# Reading a minibinder interface with a bacterial prolyl isomerase

The target was a bacterial peptidyl-prolyl cis-trans isomerase.

Target sequence: MVRITMENGKTIDLELDAQAAPITVENFLKLVNEGFYNGLTFHRIIPGFMIQGGCPEGTGMGGPGWHIKGEFARNGWKNPIKHERGVISMARAMDPNSAGSQFFIMHEDAPHLDGGYAAFGRVVSGMDVVDEIANTPTGFQDRPVTPVVMKTVEVIEG

Starting minibinder sequence: MEELRRLLRSLRELFRRLRRRLGGNASEDFLRVYDALENYDEDDEEEVRRVYRMAEMFIMKLLVNR

Folding the sequences together gives this model.
């Protein structure tokens, strides 16, 4: 299980589904165990849709220097996870194999993403923290007015 | 086709929520997709596919900046 500890001390706990998205989960855990996400932000927040983070530059343009295979139906991979409230999934560019480190957590259901993005887990605790983040004031391009910082992201004993 | 129509109705609801949040700050691209989602002919399969592709492309831009 993975715990995101926000700068204010509040936590979000994620359960990952390595059977649905084994390459994605392996990549996410590698980045978590390297401390890659520590100090990064949720840089794009759209209430009623999702919160997006995990960019090392905080701009939405960065990644870890590599890309992974897109584990979703439109890319030939059977991933049964529906993009329901609390699901975590990988951001990507036009190329279905362009995910790196950026991810989003669903604030509300978005079934139009099913089969087009590699969902790989869900929030099991701290959905109220996700809701608080989703309601933070934002400015241009849905960027939070005050940085929303993930102090640590770490594997925990479930 | 029924799955695609269901997805378009879900997208319509999302864009209505986003429209309310954006107000006067909504881009021309957003408004074009919003209007298409409000007005497409559900019985016209070519239009259903076109509008879905428009909306999908816009959503992808929301999920990743390049």
């Amino acid at each position: 299980m993975v715990r995101i500890t926000m700068e204010n001390g509040k936590t979000i706990d994620l359960e990952l589904d390595a059977q649905a998205a084994p390459i994605t989960v392996e990549n996410f855990l590698k980045l978590v165990n390297e401390g890659f996400y520590n100090g990064l932000t949720f840089h794009r927040i759209i209430p009623g849709f999702m919160i997006q983070g995990g960019c090392p530059e905080g701009t939405g343009m960065g990644g870890p220097g590599w890309h992974i295979k897109g584990e979703f139906a439109r890319n030939g991979w059977k991933n049964p996870i529906k993009h329901e409230r609390g699901v975590i999934s990988m951001a990507r560019a036009m190329d279905p194999n362009s995910a790196g480190s950026q991810f989003f957590i669903m604030h509300e259901d978005a079934p139009h993403l099913d089969g087009g993005y590699a969902a790989f887990g869900r929030v099991v605790s701290g959905m109220d923290v996700v809701d608080e983040i989703a309601n933070t004031p934002t400015g241009f391009q849905d960027r939070p007015v005050t940085p929303v910082v993930m102090k640590t992201v770490e594997v925990i004993e479930g | 086709m029924e799955e695609l129509r269901r997805l378009l109705r879900s997208l319509r609801e999302l864009f209505r929520r986003l429209r309310r949040r954006l107000g006067g700050n909504a881009s021309e691209d957003f408004l074009r997709v919003y209007d298409a989602l409000e007005n497409y002919d559900e019985d016209d399969e070519e239009e259903v596919r076109r509008v879905y592709r428009m909306a999908e492309m816009f959503i992808m831009k929301l999920l990743v900046n390049r």

All structures and binding changes described here were computed from modelled interfaces, and none was measured.

## Round 1: R6I

R6I, in the binder's first helix, tied with the starting design in predicted binding. The arginine had no lasting contact with the target, which may explain why removing its charge cost nothing. The isoleucine variant could not be placed reliably, however, so its contacts remained uncertain. The starting design stayed the current lead.

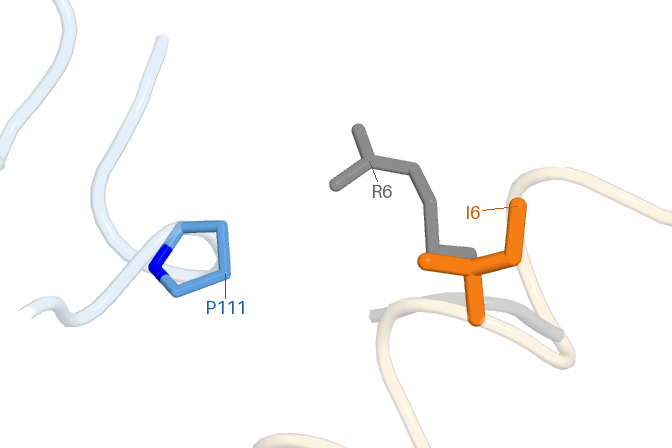
R6I near target P111, with the old side chain in gray, the new one in orange and the target in blue. These views use one predicted model apiece and draw its polar contacts as dashes; the text follows the consensus of the predictions, so the two can differ.

## Round 2: N65G

N65G, in the binder's C-terminal loop, brought a predicted gain in complex formation. The asparagine had rested against target G60, whereas the glycine formed a backbone-to-backbone hydrogen bond with target R92. Next door, binder V64 gained a backbone hydrogen bond to target Q52 and gave up its packing against target A93. Glycine has no side chain and unusual conformational freedom, which probably let the loop settle closer. This variant became the current lead.

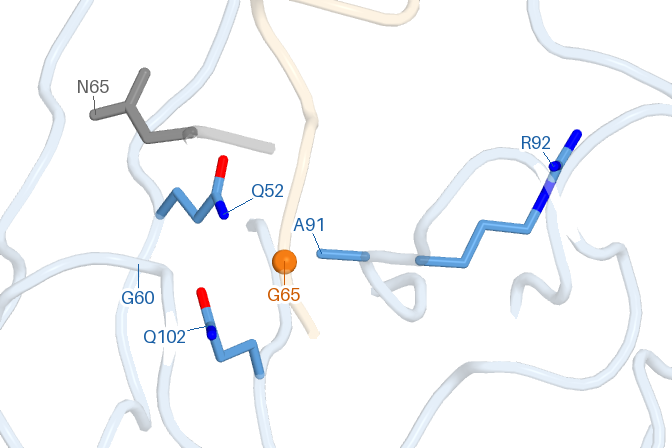
N65G, with the old binder laid onto the new pose, among target Q52, G60, A91, R92 and Q102.

## Round 3: V64Q

For the binder carrying V64Q, modelled association was on par with the current lead. The valine in this loop had bonded through its backbone to target Q52, while the glutamine only grazed target R44, G60, R92 and A93. Binder K61 also lost its backbone hydrogen bond to target R44. The contacts did not explain why these losses were tolerated, and the mutation was not kept.

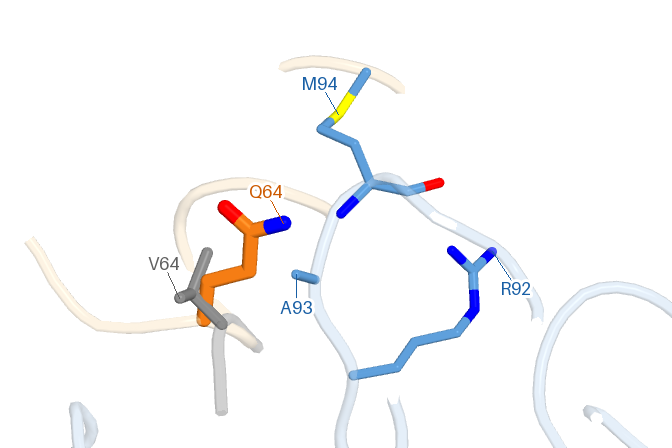
V64Q beside target R92, A93 and M94.

## Round 4: L62D

L62D, in the binder's third helix, was predicted to be strongly unfavorable for binding. The leucine had lain against target I46 and F49 while its backbone hydrogen-bonded to target R44. With aspartate, no dependable bound arrangement emerged. A short, charged side chain is costly to pull out of water and probably could not cover this nonpolar patch. The current lead kept its leucine.

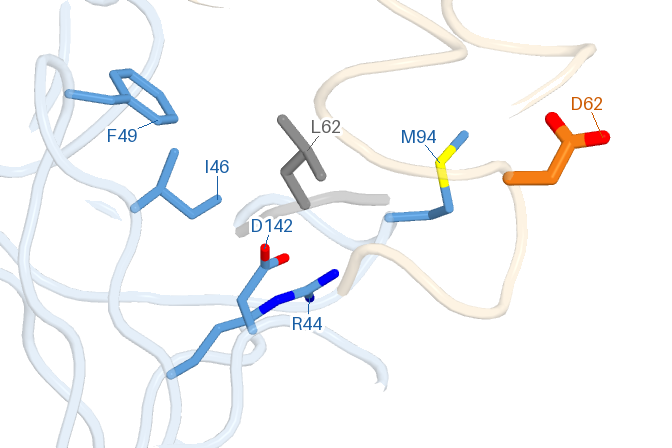
L62D, laid onto the earlier design's pose, with target R44, I46, F49, M94 and D142.

## Round 5: G65F

G65F against the current lead gave a large predicted advantage to the lead. The glycine had shared a backbone hydrogen bond with target R92, but the phenylalanine variant could not be positioned with confidence. Since glycine had also outperformed asparagine, this part of the loop seemed to need either very little bulk or a backbone shape that glycine adopts easily. G65 was retained.

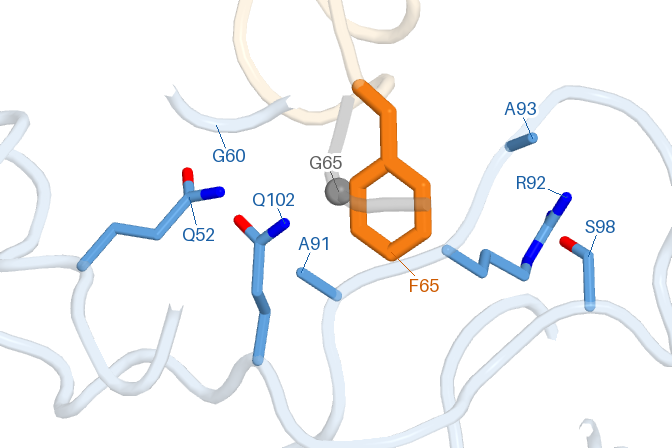
G65F among target Q52, G60, A91, R92, A93, S98 and Q102.

## Round 6: L63W

L63W, at the end of the third helix, caused a large loss in computed complex formation. The leucine had nestled among target F49, M50, F104, L113 and Y117, a hydrophobic pocket rich in aromatic rings. The tryptophan variant had no trustworthy placement. Although tryptophan is also hydrophobic, its rigid double ring was probably too big for the space, and the mutation was dropped.

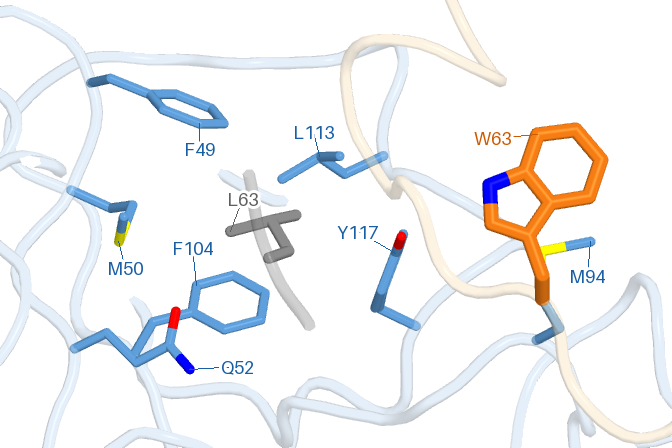
L63W, laid onto the earlier design's pose, with target residues including F49, M50, F104, L113 and Y117.

## Round 7: S10N

With S10N in the first helix, predicted association matched that of the current lead. Serine and asparagine both leaned on target P111. A proline ring offers no hydrogen-bonding partner, so exchanging one small polar group for another plausibly left little to gain. The serine stayed.

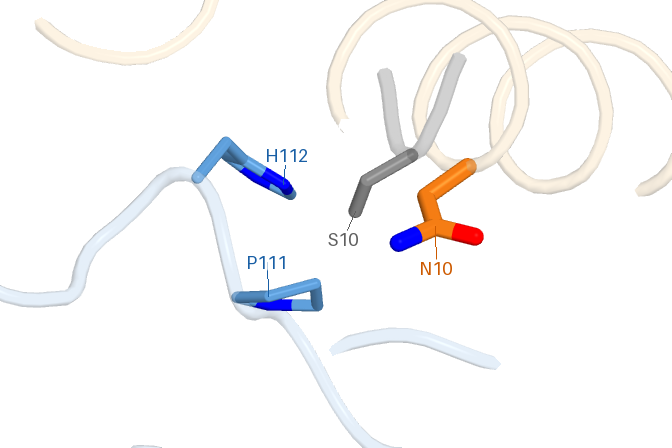
S10N next to target P111 and H112.

## Round 8: K61V

The computed effect of K61V on binding was unfavorable. The lysine, in the third helix, had made a backbone hydrogen bond to target R44, which the valine merely brushed. Farther away, binder L7 lost contact with target H112. Because the lost bond involved the backbone, the effect was probably indirect: valine suits helices less well than lysine and may have shifted how the binder sat. K61 was retained.

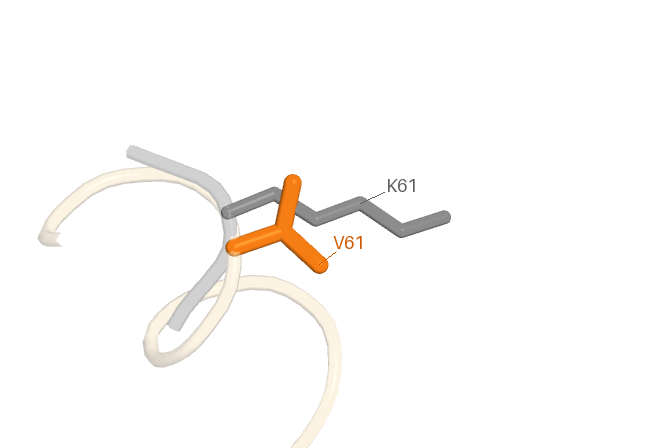
K61V, with no target residue close enough to be drawn.

## Round 9: L63D

Between L63D and the current lead, modelled binding favored the lead by a wide margin. The leucine's seat among target F49, M50, F104, L113 and Y117 had no reliable counterpart in the variant. Where tryptophan had probably been too large, aspartate probably brought unsuitable chemistry, since burying a carboxylate among nonpolar side chains is expensive. The mutation was discarded.

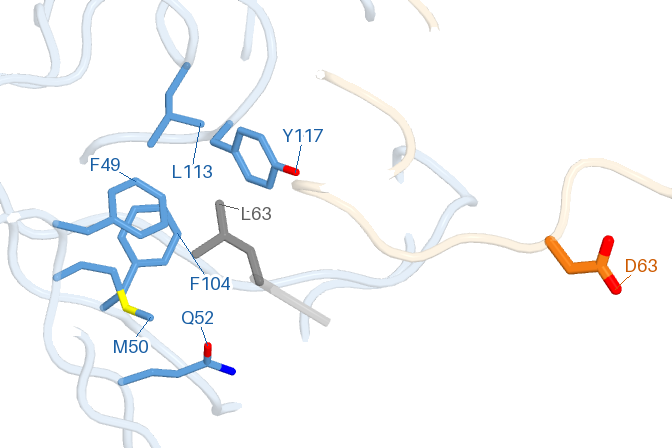
L63D, laid onto the earlier design's pose, with target F49, M50, Q52, F104, L113 and Y117.

## Round 10: V64Y

V64Y produced a predicted loss in complex formation. The valine's backbone had bonded to target Q52, whereas the tyrosine lay against target A93, and binder G65 lost its backbone hydrogen bond with target R92. Flexible glutamine had been tolerated here, so the bulky ring may have pushed the neighboring loop out of position. The current lead kept V64.

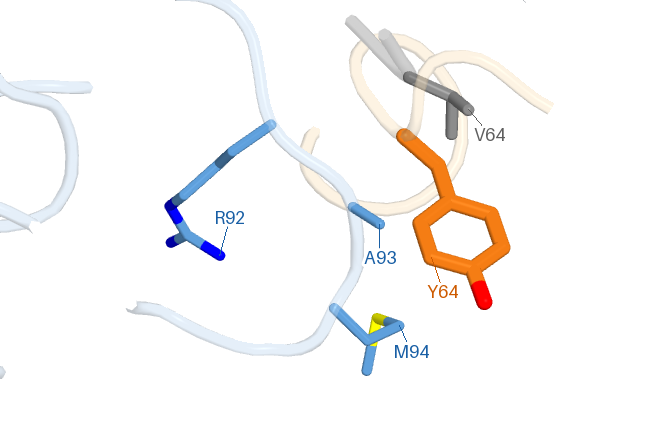
V64Y beside target R92, A93 and M94.

## Round 11: M60Q

The binder carrying M60Q, in the third helix, was expected to associate about as well as the current lead. Glutamine touched target M94 just as methionine had, although binder L7 lost its contact with target H112. The two side chains have similar reach, suggesting that length mattered more here than a nonpolar tip. The mutation was not carried forward.

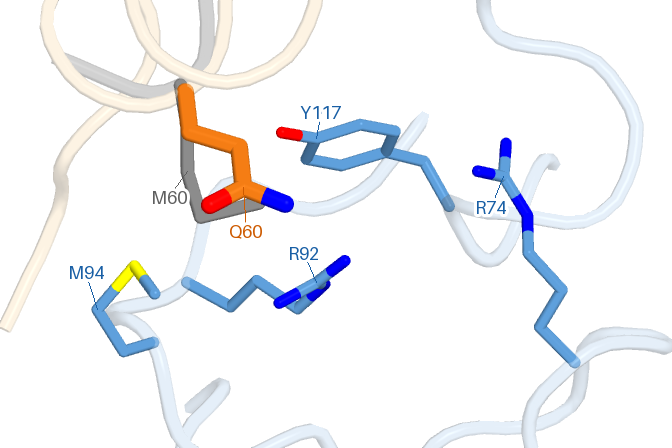
M60Q with target R74, R92, M94 and Y117.

## Round 12: L63I

For L63I, the predicted effect on binding was favorable. Like leucine, isoleucine fitted among target F49, M50, F104, L113 and Y117. The differences lay elsewhere: binder G65 gained a backbone-to-backbone hydrogen bond with target A93, while binder L7 lost contact with target H112.

Unlike tryptophan or aspartate, isoleucine preserved both the size and the nonpolar character of leucine. Branching closer to the backbone may have reseated the end of the helix and helped the adjoining loop. The variant, now carrying N65G and L63I, became the current lead.

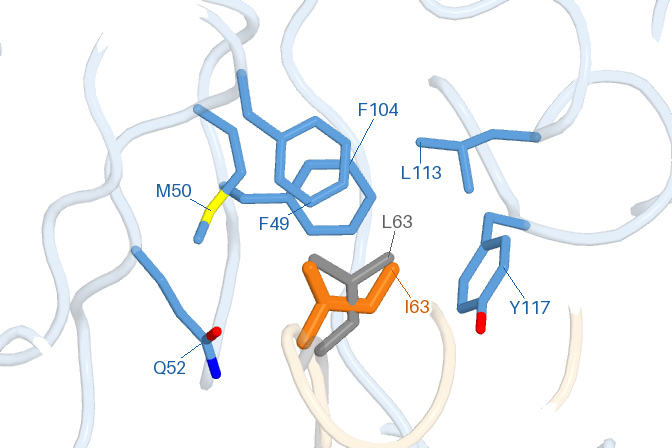
L63I among target F49, M50, Q52, F104, L113 and Y117.

## Round 13: L7I

L7I, in the first helix, left the predicted binding advantage with the current lead. Leucine had rested on target P111, but isoleucine met target H112 instead, and distant binder R66 lost its backbone hydrogen bond with target G60. The altered branching may have tilted the binder, a reminder that the same substitution can act differently at different sites. L7 stayed.

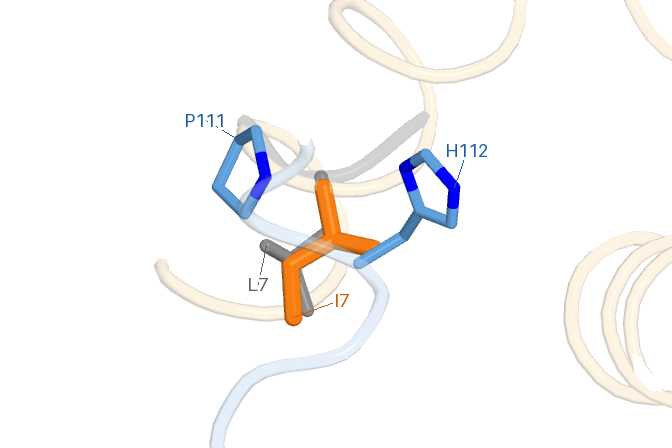
L7I next to target P111 and H112.

## Round 14: L18Y

L18Y, farther along the first helix, gave a large gain in modelled complex formation. The leucine had scarcely reached target I46 and P47. Tyrosine pressed against target I46 and D142 and hydrogen-bonded to that aspartate, while binder R21 gained a hydrogen bond to target T138.

Tyrosine probably suited this mixed surface because it offered extra reach, a ring for the nonpolar part and a hydroxyl for the polar part. L18Y joined N65G and L63I in the current lead.

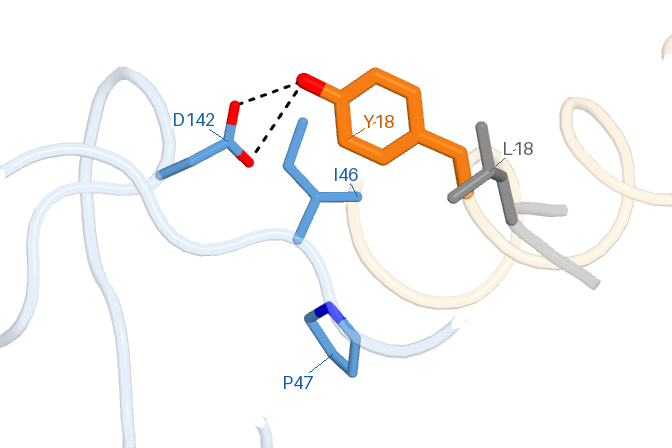
L18Y with target I46, P47 and D142.

## Round 15: R21Y

For the binder with R21Y, also in the first helix, computed association was level with the current lead. Both arginine and tyrosine lay against target P47 and hydrogen-bonded to target T138. A long side chain with a polar end apparently sufficed, with or without a positive charge. The arginine remained.

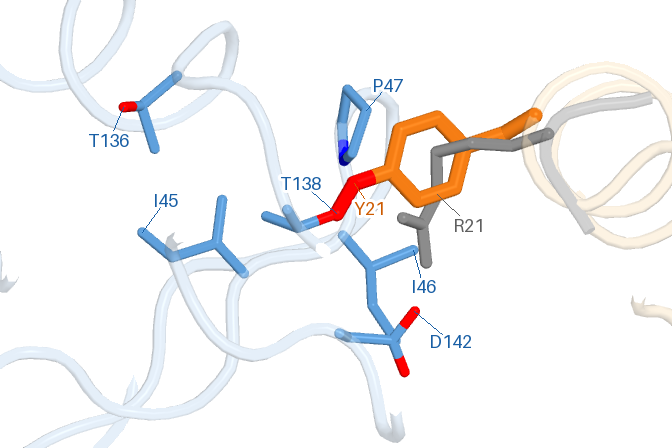
R21Y among target I45, I46, P47, T136, T138 and D142.

## Round 16: S10D

S10D was neutral in its predicted effect on binding. In the current lead, the serine only skimmed target P111, and aspartate made fuller contact without any evident benefit. Together with the asparagine result, this suggested a peripheral position that accepted small polar or acidic residues alike. The mutation was not adopted.

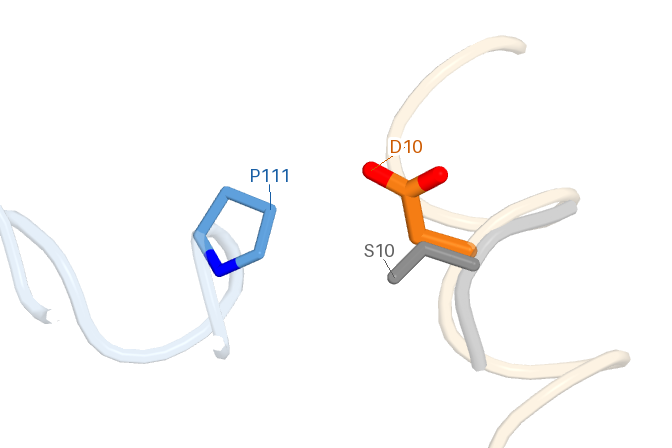
S10D beside target P111.

## Round 17: I59V

I59V, in the third helix, drew even with the current lead in modelled binding. Valine kept the isoleucine's contacts with target F49 and H112 despite being a carbon smaller. Binder K61 gained a backbone hydrogen bond to target R44, while binder V64 lost its packing against target A93, and these changes may have offset each other. I59 was retained.

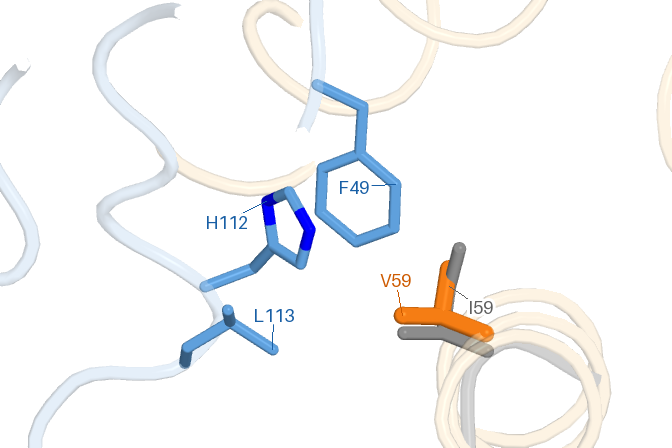
I59V with target F49, H112 and L113.

## The final design

The best design carried L18Y, L63I and N65G. Its predicted binding was far better than that of the starting design, and its interface was modelled with confidence.

Final sequence: MEELRRLLRSLRELFRRYRRRLGGNASEDFLRVYDALENYDEDDEEEVRRVYRMAEMFIMKLIVGR

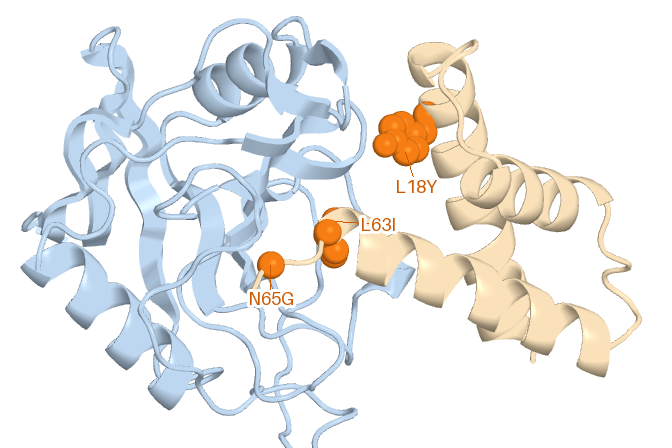
The whole final complex, with the target in pale blue, the binder in pale orange and the side chains that differ from the start as orange spheres.

## What this target wants from a binder

The predictions favored a medium-sized aliphatic anchor at binder position 63, in the pocket formed by target F49, M50, F104 and Y117, with isoleucine ahead of leucine. Beside it, they favored nonpolar binder L62 over target I46 and F49, and glycine at binder position 65, whose backbone paired with target R92 and A93.

On the binder's first helix, the preferred residues were leucine at 7, against target P111 and H112, and tyrosine at 18, spanning target I46 and D142. Other binder positions were more permissive: 10 accepted small polar or acidic residues, 21 arginine or tyrosine, 59 isoleucine or valine, 60 methionine or glutamine, and 64 valine or glutamine.

The predictions weighed most heavily against aspartate at binder positions 62 and 63 and large aromatic rings at 63 and 65. They also disfavored tyrosine at 64, valine at 61 and isoleucine at 7, each of which came with the loss of a backbone hydrogen bond near the binder's C-terminus.